Q: The target is acireductone dioxygenase (Fe(2+)-requiring) from Ridgeia piscesae: MVRAWYLEPTGDNDLSVSVPGDEQLLNQEEVTTTTGVRIYHITISRNPNDPVLHKLKQDIGIRYEDVIVIKEGKPEYRNQVRVFGTEHLHPDDEIRWLETGVTYYDVRTLDDGWVRLELSKGDLIVLPAGLYHRLVLAPGKTYLKMRRYFASESRWAGHRRPADDHPARRKYLAAMGPEVAVEGMRTDHAYRRLH

The starting antibody Fv, with heavy (HC) and light (LC) chains each numbered sequentially: VH: QVQLVQSGAEVKKPGSSVKVSCKASGGSSSRRHISWVRQAPGQGLEWMGGIIPNIGIANYAQKFQGRVTITADESTSTAYMELSSLRSEDTAVYYCARRASPWRRYGLGVWGQGTTVTVSS VL: QSVLTQPPSVSEAPRQRVTISCSGSSSILEKHPVNWYQQLPGKAPKLLIYYNNKRASGVSDRFSGSKSGTSASLAISGLQSEDEADYYCAATELRFYPSVFGGGTQLTVL

The predicted pose of the binder on its target:
Amino acid sequence: MVRAWYLEPTGDNDLSVSVPGDEQLLNQEEVTTTTGVRIYHITISRNPNDPVLHKLKQDIGIRYEDVIVIKEGKPEYRNQVRVFGTEHLHPDDEIRWLETGVTYYDVRTLDDGWVRLELSKGDLIVLPAGLYHRLVLAPGKTYLKMRRYFASESRWAGHRRPADDHPARRKYLAAMGPEVAVEGMRTDHAYRRLH
Amino acid sequence: QVQLVQSGAEVKKPGSSVKVSCKASGGSSSRRHISWVRQAPGQGLEWMGGIIPNIGIANYAQKFQGRVTITADESTSTAYMELSSLRSEDTAVYYCARRASPWRRYGLGVWGQGTTVTVSS
Amino acid sequence: QSVLTQPPSVSEAPRQRVTISCSGSSSILEKHPVNWYQQLPGKAPKLLIYYNNKRASGVSDRFSGSKSGTSASLAISGLQSEDEADYYCAATELRFYPSVFGGGTQLTVL
Repeated sequence: MVRAWYLEPTGDNDLSVSVPGDEQLLNQEEVTTTTGVRIYHITISRNPNDPVLHKLKQDIGIRYEDVIVIKEGKPEYRNQVRVFGTEHLHPDDEIRWLETGVTYYDVRTLDDGWVRLELSKGDLIVLPAGLYHRLVLAPGKTYLKMRRYFASESRWAGHRRPADDHPARRKYLAAMGPEVAVEGMRTDHAYRRLH
Repeated sequence: QVQLVQSGAEVKKPGSSVKVSCKASGGSSSRRHISWVRQAPGQGLEWMGGIIPNIGIANYAQKFQGRVTITADESTSTAYMELSSLRSEDTAVYYCARRASPWRRYGLGVWGQGTTVTVSS
Repeated sequence: QSVLTQPPSVSEAPRQRVTISCSGSSSILEKHPVNWYQQLPGKAPKLLIYYNNKRASGVSDRFSGSKSGTSASLAISGLQSEDEADYYCAATELRFYPSVFGGGTQLTVL
């Protein structure tokens, strides 16, 4: 089950790494509303025909998949940690399904905070196009195995921040704007003034 | 840790405008959301609008649309609320507010001291 | 007329328990988290409860919140004279923090 929480700044621009108490955990609806990340749990099994995963693949238009393994002691380990840990966005929605291990995905909020998502075995997330994010190994967890799903063969097309002029970023911000105002209150979208 | 300090009281004539400042201190990011809430004498709290400086989006309550402008200056960690075409009904205490921290989720946990604006002829 | 309805006043004796109601349409209260604020005379509002039932930092466990359907409630147990204040509920949109406030409830501790 994915756990989620905001990262708190500590002195010297450091972020707290401790897991907060249960009262500070975000529920799934709150994460999706504030970040656009969708959260699922799909039991890892030998049968690949889970109907939820199948529908997600169809809705997103998934055409490619791979598996990544991060394991301390392999020659590529330090480079993988560095590359995946660099904040970036992708031009398409992407699926991440954790088969083994525990890891963090950090995702940006509109006011430039971080939400930390803790994934364990069977947890699956959909990262929306244009969302700034990074993969961070959990403390003491130096092994993971993850399936990744892509709409295009652009799995190498991560765009490091800053990428605010990318079309996917602009589309993401437009989609994350106010949907329905609270009854009795109407708001004006001012982000059109940014260009 | 985070404090919001507002500019001082103002006395204004009808038809003029007022600009209230709200300076954040205590190491908080200047890119985070600020809301403006007012309270007329003997009345309840009323949300006017807010700004997210990180993405440059300001939202306004429909009641104030066209009369209110909310801006931010990230270099000084200061937000501003300007209300134009003032009427006597705009006499109120004006507050700025924000979340105490990201993990407080969506409540306004930090409030400025308030700025009294009096509109009289 | 406030979109969120609160009783204009409530009163109760010291050491007793009081509840303050907040009601509204399903389009507001079912869709949006509710916060509660305390305002002492001449002071800025203070956040007590966020996201329906979570206490803000430093708030006594004598204060609790709940939400069910089209109604939310603030409960205060062990009433003290320092609890005399105005109390506001607010419904808040999660991404941009627009808020709809209730009309407020004046609490008197007799």

A: All structures and binding effects here are computed by a model, not measured.

Q: How do HC W103Y, HC Y106L, LC L94F and LC Y97P fare together?

A: They underperform heavily in silico, so the start remains the incumbent. HC W103 hydrogen-bonds to target E8 and LC L94 rests against target E30 and T33, while the tyrosines contribute little contact. The mutant has no reliable pose, and no single mutation can be blamed.

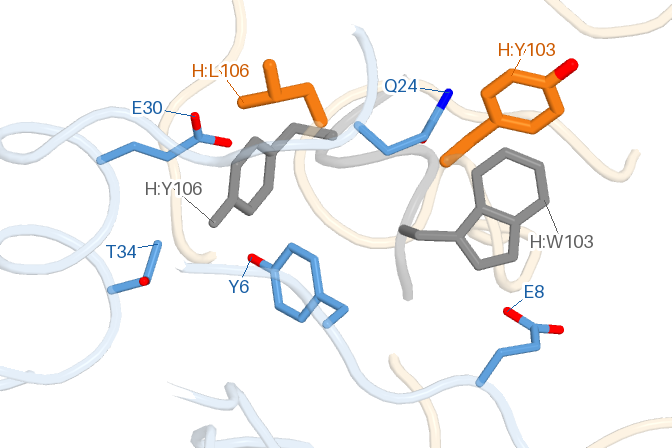
HC W103Y and Y106L overlaid on the earlier pose near target E8 and E30, with old side chains gray, new ones orange and target residues blue. Only one of the repeated predictions is pictured each time, with dashes for its possible hydrogen bonds; the description keeps to bonds found in a majority of the models.

Q: What about HC N54P?

A: It is inferior by the score. HC N54 hydrogen-bonds to the target's L110 backbone and lies against D111 and D112. Proline cannot donate that bond and restricts the loop, which may be why no dependable pose emerges.

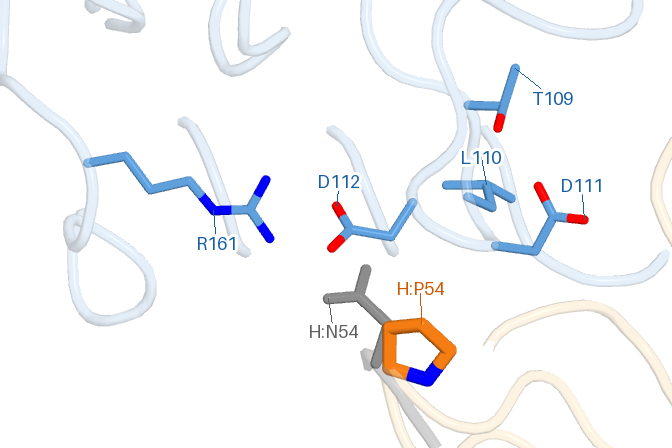
HC N54P beside target L110, D111 and D112.

Q: And HC R31H, HC G56K, LC S27F and LC Y97F?

A: They roughly match the incumbent, which stays. Position 31 trades a salt bridge with target D112 for a brush with D111, while the other three only graze the target. The pose shifts and HC Y106 gains a hydrogen bond to target E30, possibly compensating.

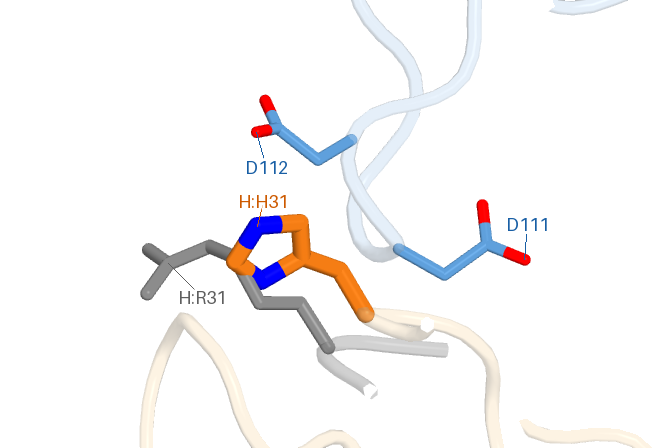
HC R31H near target D111 and D112.

Q: What happens with HC G56Y, HC R99Y, LC Y51S and LC Y97N?

A: The design is far inferior by the score and cannot be placed with confidence. It replaces HC R99, which forms a salt bridge with target D111, and LC Y51, which hydrogen-bonds to target N27. Either loss could matter, as could the other mutations.

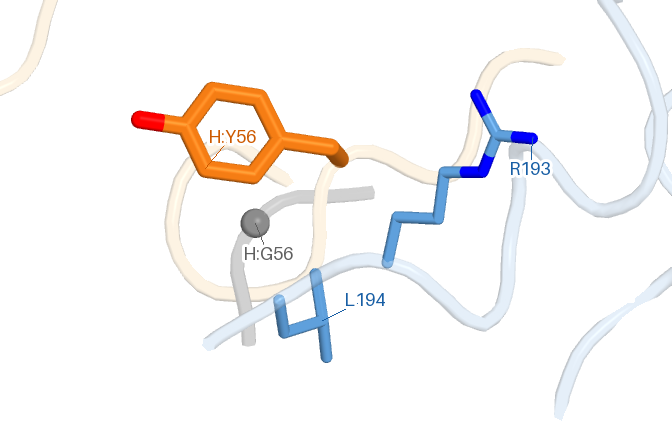
HC G56Y near target R193 and L194.

Q: What does LC H32Y do?

A: It outperforms the incumbent in silico and replaces it. The histidine in CDR-L1 has no stable contact, whereas tyrosine lies against target V182 and M185, a nonpolar patch that plausibly suits a larger ring. The pose also shifts, adding hydrogen bonds from HC N54 to target R161 and from HC G56 to the target's R192 backbone.

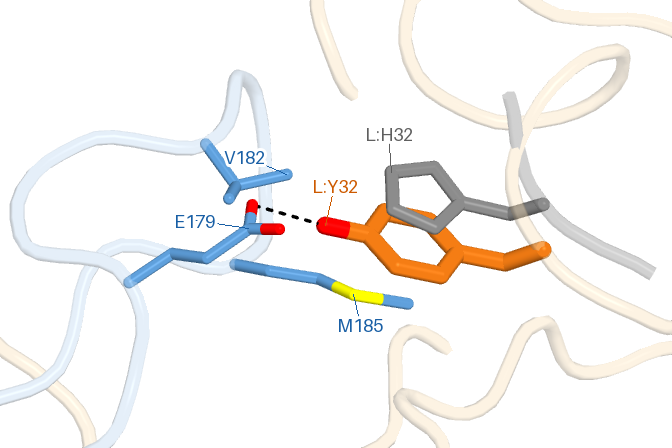
LC H32Y with target E179, V182 and M185.

Q: And HC R32Y?

A: This design underperforms by a wide margin. HC R32 sits against target D111, but tyrosine only skims D111 and P9. HC H33 and N54 also lose their hydrogen bonds to target D111 and L110, suggesting that this acidic loop prefers a flexible, positive neighbour.

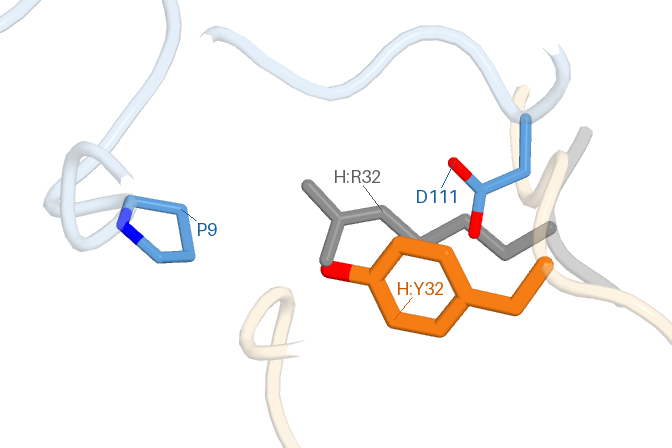
HC R32Y near target P9 and D111.

Q: How does HC W103Y do alone?

A: It is about level by the score and is not kept. Tryptophan now contacts target P9, while tyrosine contacts E8. HC R105 gains contact with target Y6, but HC R104 loses its hydrogen bond to Q24, so the changes may cancel.

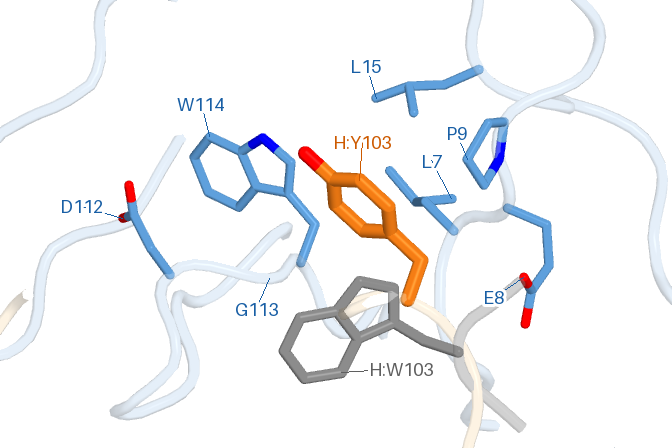
HC W103Y beside target E8 and P9.

Q: What about HC H33D, HC R99Q, HC R105F and LC F96I?

A: They underperform sharply, leaving no trustworthy pose. The arginines' salt bridges to target D111 and E30 become impossible, and the LC F96 ring against target L110, G177 and P178 is gone. HC D33 might also repel target D111, but these effects cannot be separated.

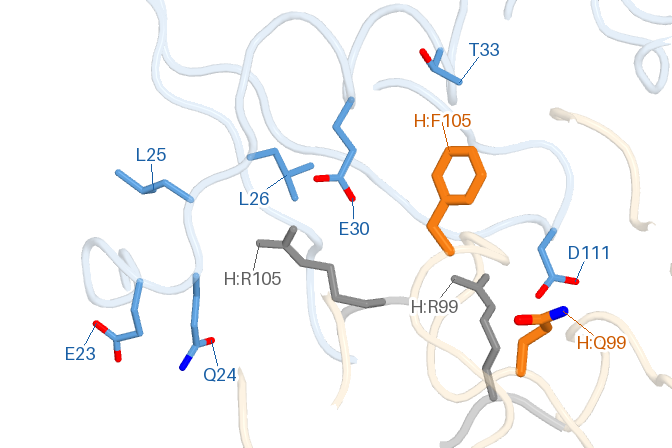
HC R105F and R99Q overlaid on the earlier pose near target E30 and D111.

Q: And HC R99Y, HC R105S, LC R95H and LC F96L?

A: By the score they are far inferior, and the placement is uncertain. The same arginines and ring are replaced, along with LC R95, which hydrogen-bonds to the backbone of target M176 and G177. This suggests the group matters, without ranking its members.

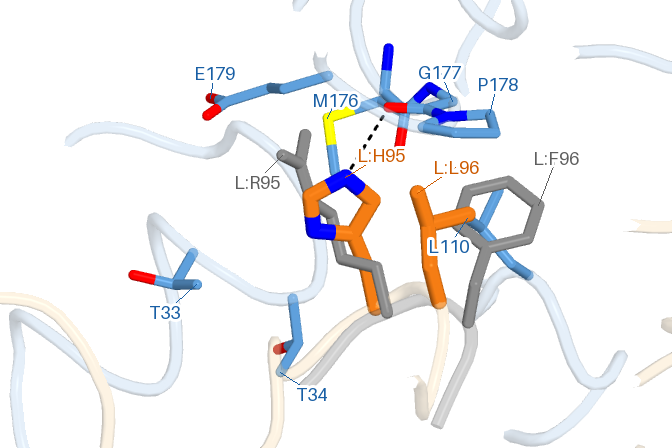
LC R95H and F96L near target M176, G177 and P178.

Q: What comes of HC W103R?

A: It greatly outperforms the incumbent and takes over. Contact at this CDR-H3 position moves from target P9 to E8, and HC P102 settles against target Y6 and P9, although HC R104 loses its bonds to E8 and Q24. Tyrosine also reaches target E8 without benefit, so arginine's positive charge or flexibility may make the difference.

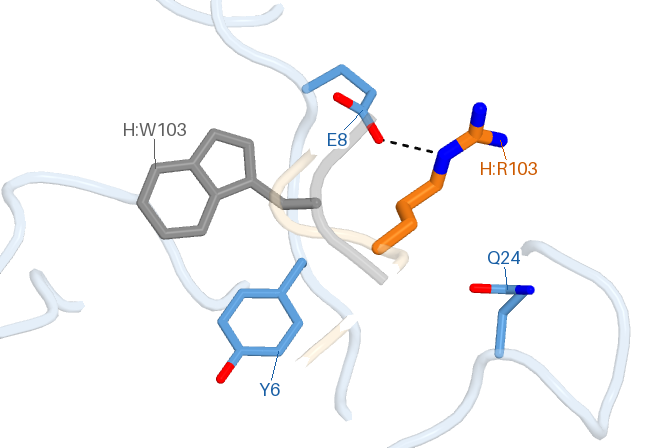
HC W103R near target Y6, E8 and Q24, with the old binder overlaid on the new pose.

Q: What about its neighbour, with HC P102S?

A: The result is inferior by the score, so proline stays. Serine keeps the contact with target Y6 but loses P9. Proline's ring probably supplies both nonpolar surface and loop rigidity.

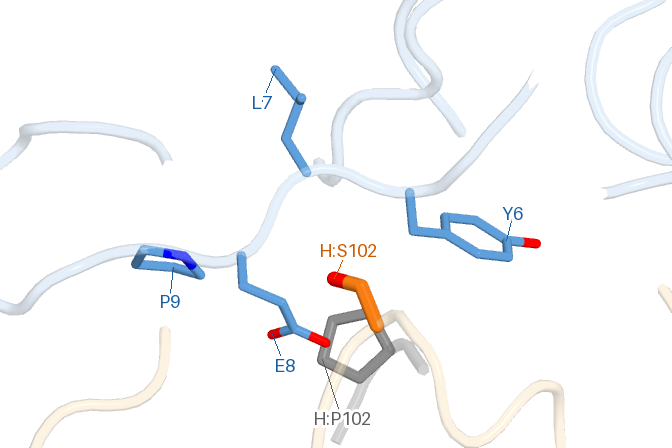
HC P102S beside target Y6 and P9.

Q: And HC S30G?

A: It makes little difference in silico and is left out. Neither residue makes lasting contact with the target.

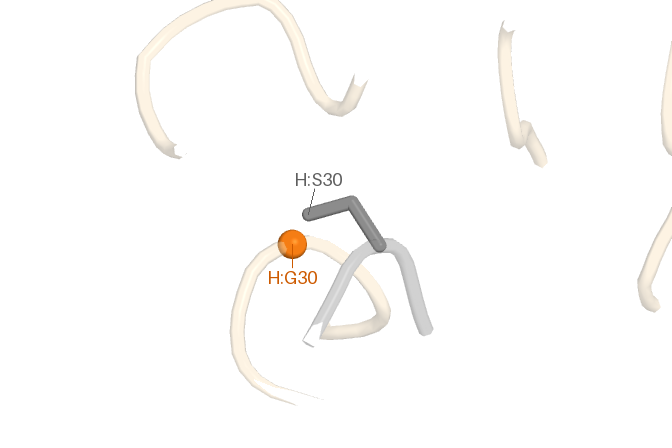
HC S30G, with no target residue close enough to draw.

Q: How do HC R32K, HC A100R, HC R104E and LC F96Y fare?

A: They are superior by the score and form the new incumbent. HC K32 hydrogen-bonds to the backbone of target D111 and D112, where arginine had only slight contact with D111. LC Y96 keeps the ring's contacts and gains a hydrogen bond to the target's M176 backbone, while LC R95 loses its own. HC R100 and E104 make no consistent contact, and no mutation can be credited alone.

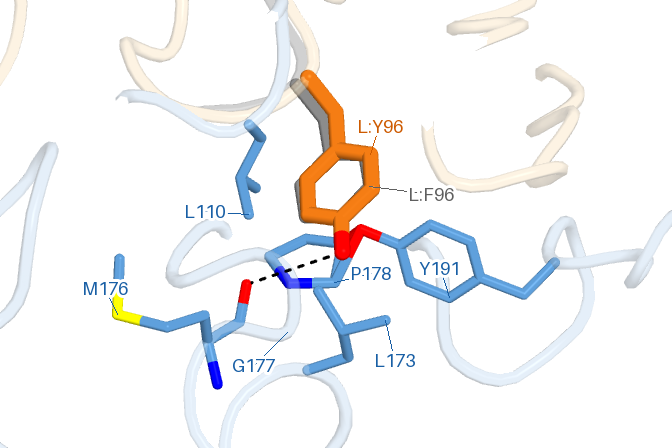
LC F96Y among target L110, M176, G177 and P178.

Q: What does HC Y106S do?

A: It roughly ties in silico and is not adopted. Tyrosine hydrogen-bonds to target Y6 and E30 and lies against T34, and serine keeps none of this. LC Y32 gains a hydrogen bond to target E179, but other contacts disappear, leaving the tie poorly explained.

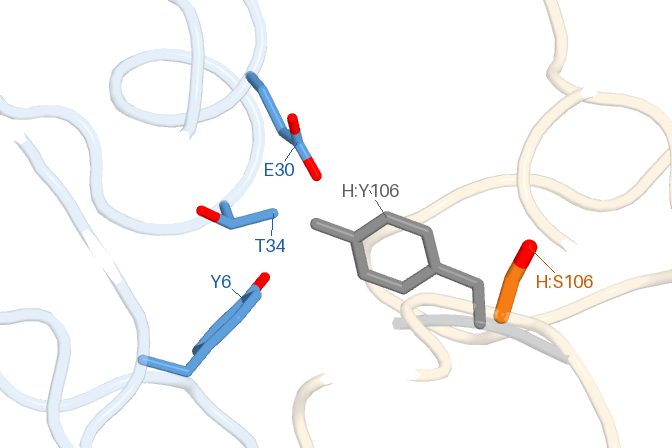
HC Y106S near target Y6, E30 and T34.

Q: And LC I28V?

A: The score is about unchanged, so the incumbent stands. Isoleucine touches target V182, while the shorter valine just brushes E183, and the salt bridge from HC R31 to target D112 lapses. Neither contact appears essential.

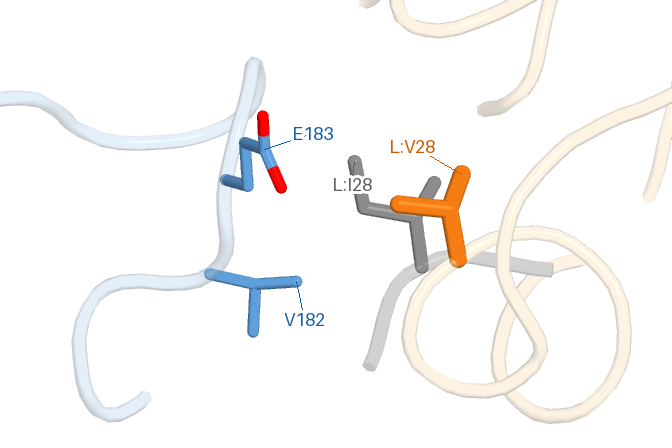
LC I28V near target V182 and E183.

Q: Which design is best overall?

A: The one carrying LC H32Y and F96Y with HC R32K, A100R, W103R and R104E. It far outperforms the start in silico, with a confidently predicted interface: VH: QVQLVQSGAEVKKPGSSVKVSCKASGGSSSRKHISWVRQAPGQGLEWMGGIIPNIGIANYAQKFQGRVTITADESTSTAYMELSSLRSEDTAVYYCARRRSPRERYGLGVWGQGTTVTVSS VL: QSVLTQPPSVSEAPRQRVTISCSGSSSILEKYPVNWYQQLPGKAPKLLIYYNNKRASGVSDRFSGSKSGTSASLAISGLQSEDEADYYCAATELRYYPSVFGGGTQLTVL

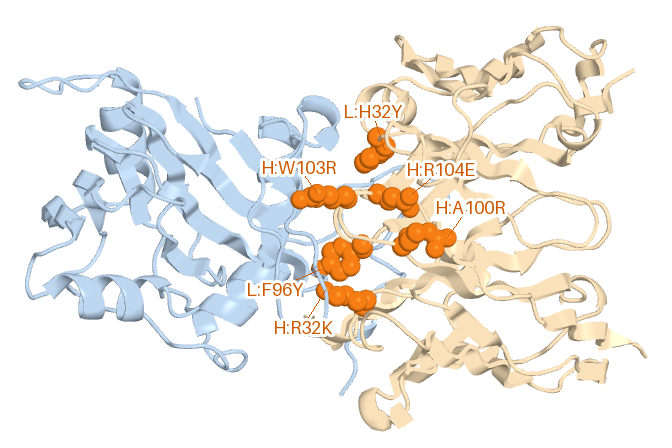
The final complex, with the target pale blue, the binder pale orange and side chains that differ from the start as orange spheres.

Q: What does this target want from a binder?

A: The predictions favor positive side chains facing its acidic residues: HC K32 and R99 at target D111, HC R103 near E8, and HC R105 at E30. They also favor a hydrogen-bonding HC N54 at target L110, proline at HC 102 against Y6 and P9, and tyrosine at LC 32 along the V180 to M185 stretch. LC R95 and an aromatic ring at LC 96 cover target M176 to P178, though neither is tested alone.

Avoid proline at HC 54, tyrosine at HC 32, serine at HC 102, and combinations that remove HC R99 or R105. HC 30, HC 106 and LC 28 tolerate the smaller residues tried, with no predicted gain.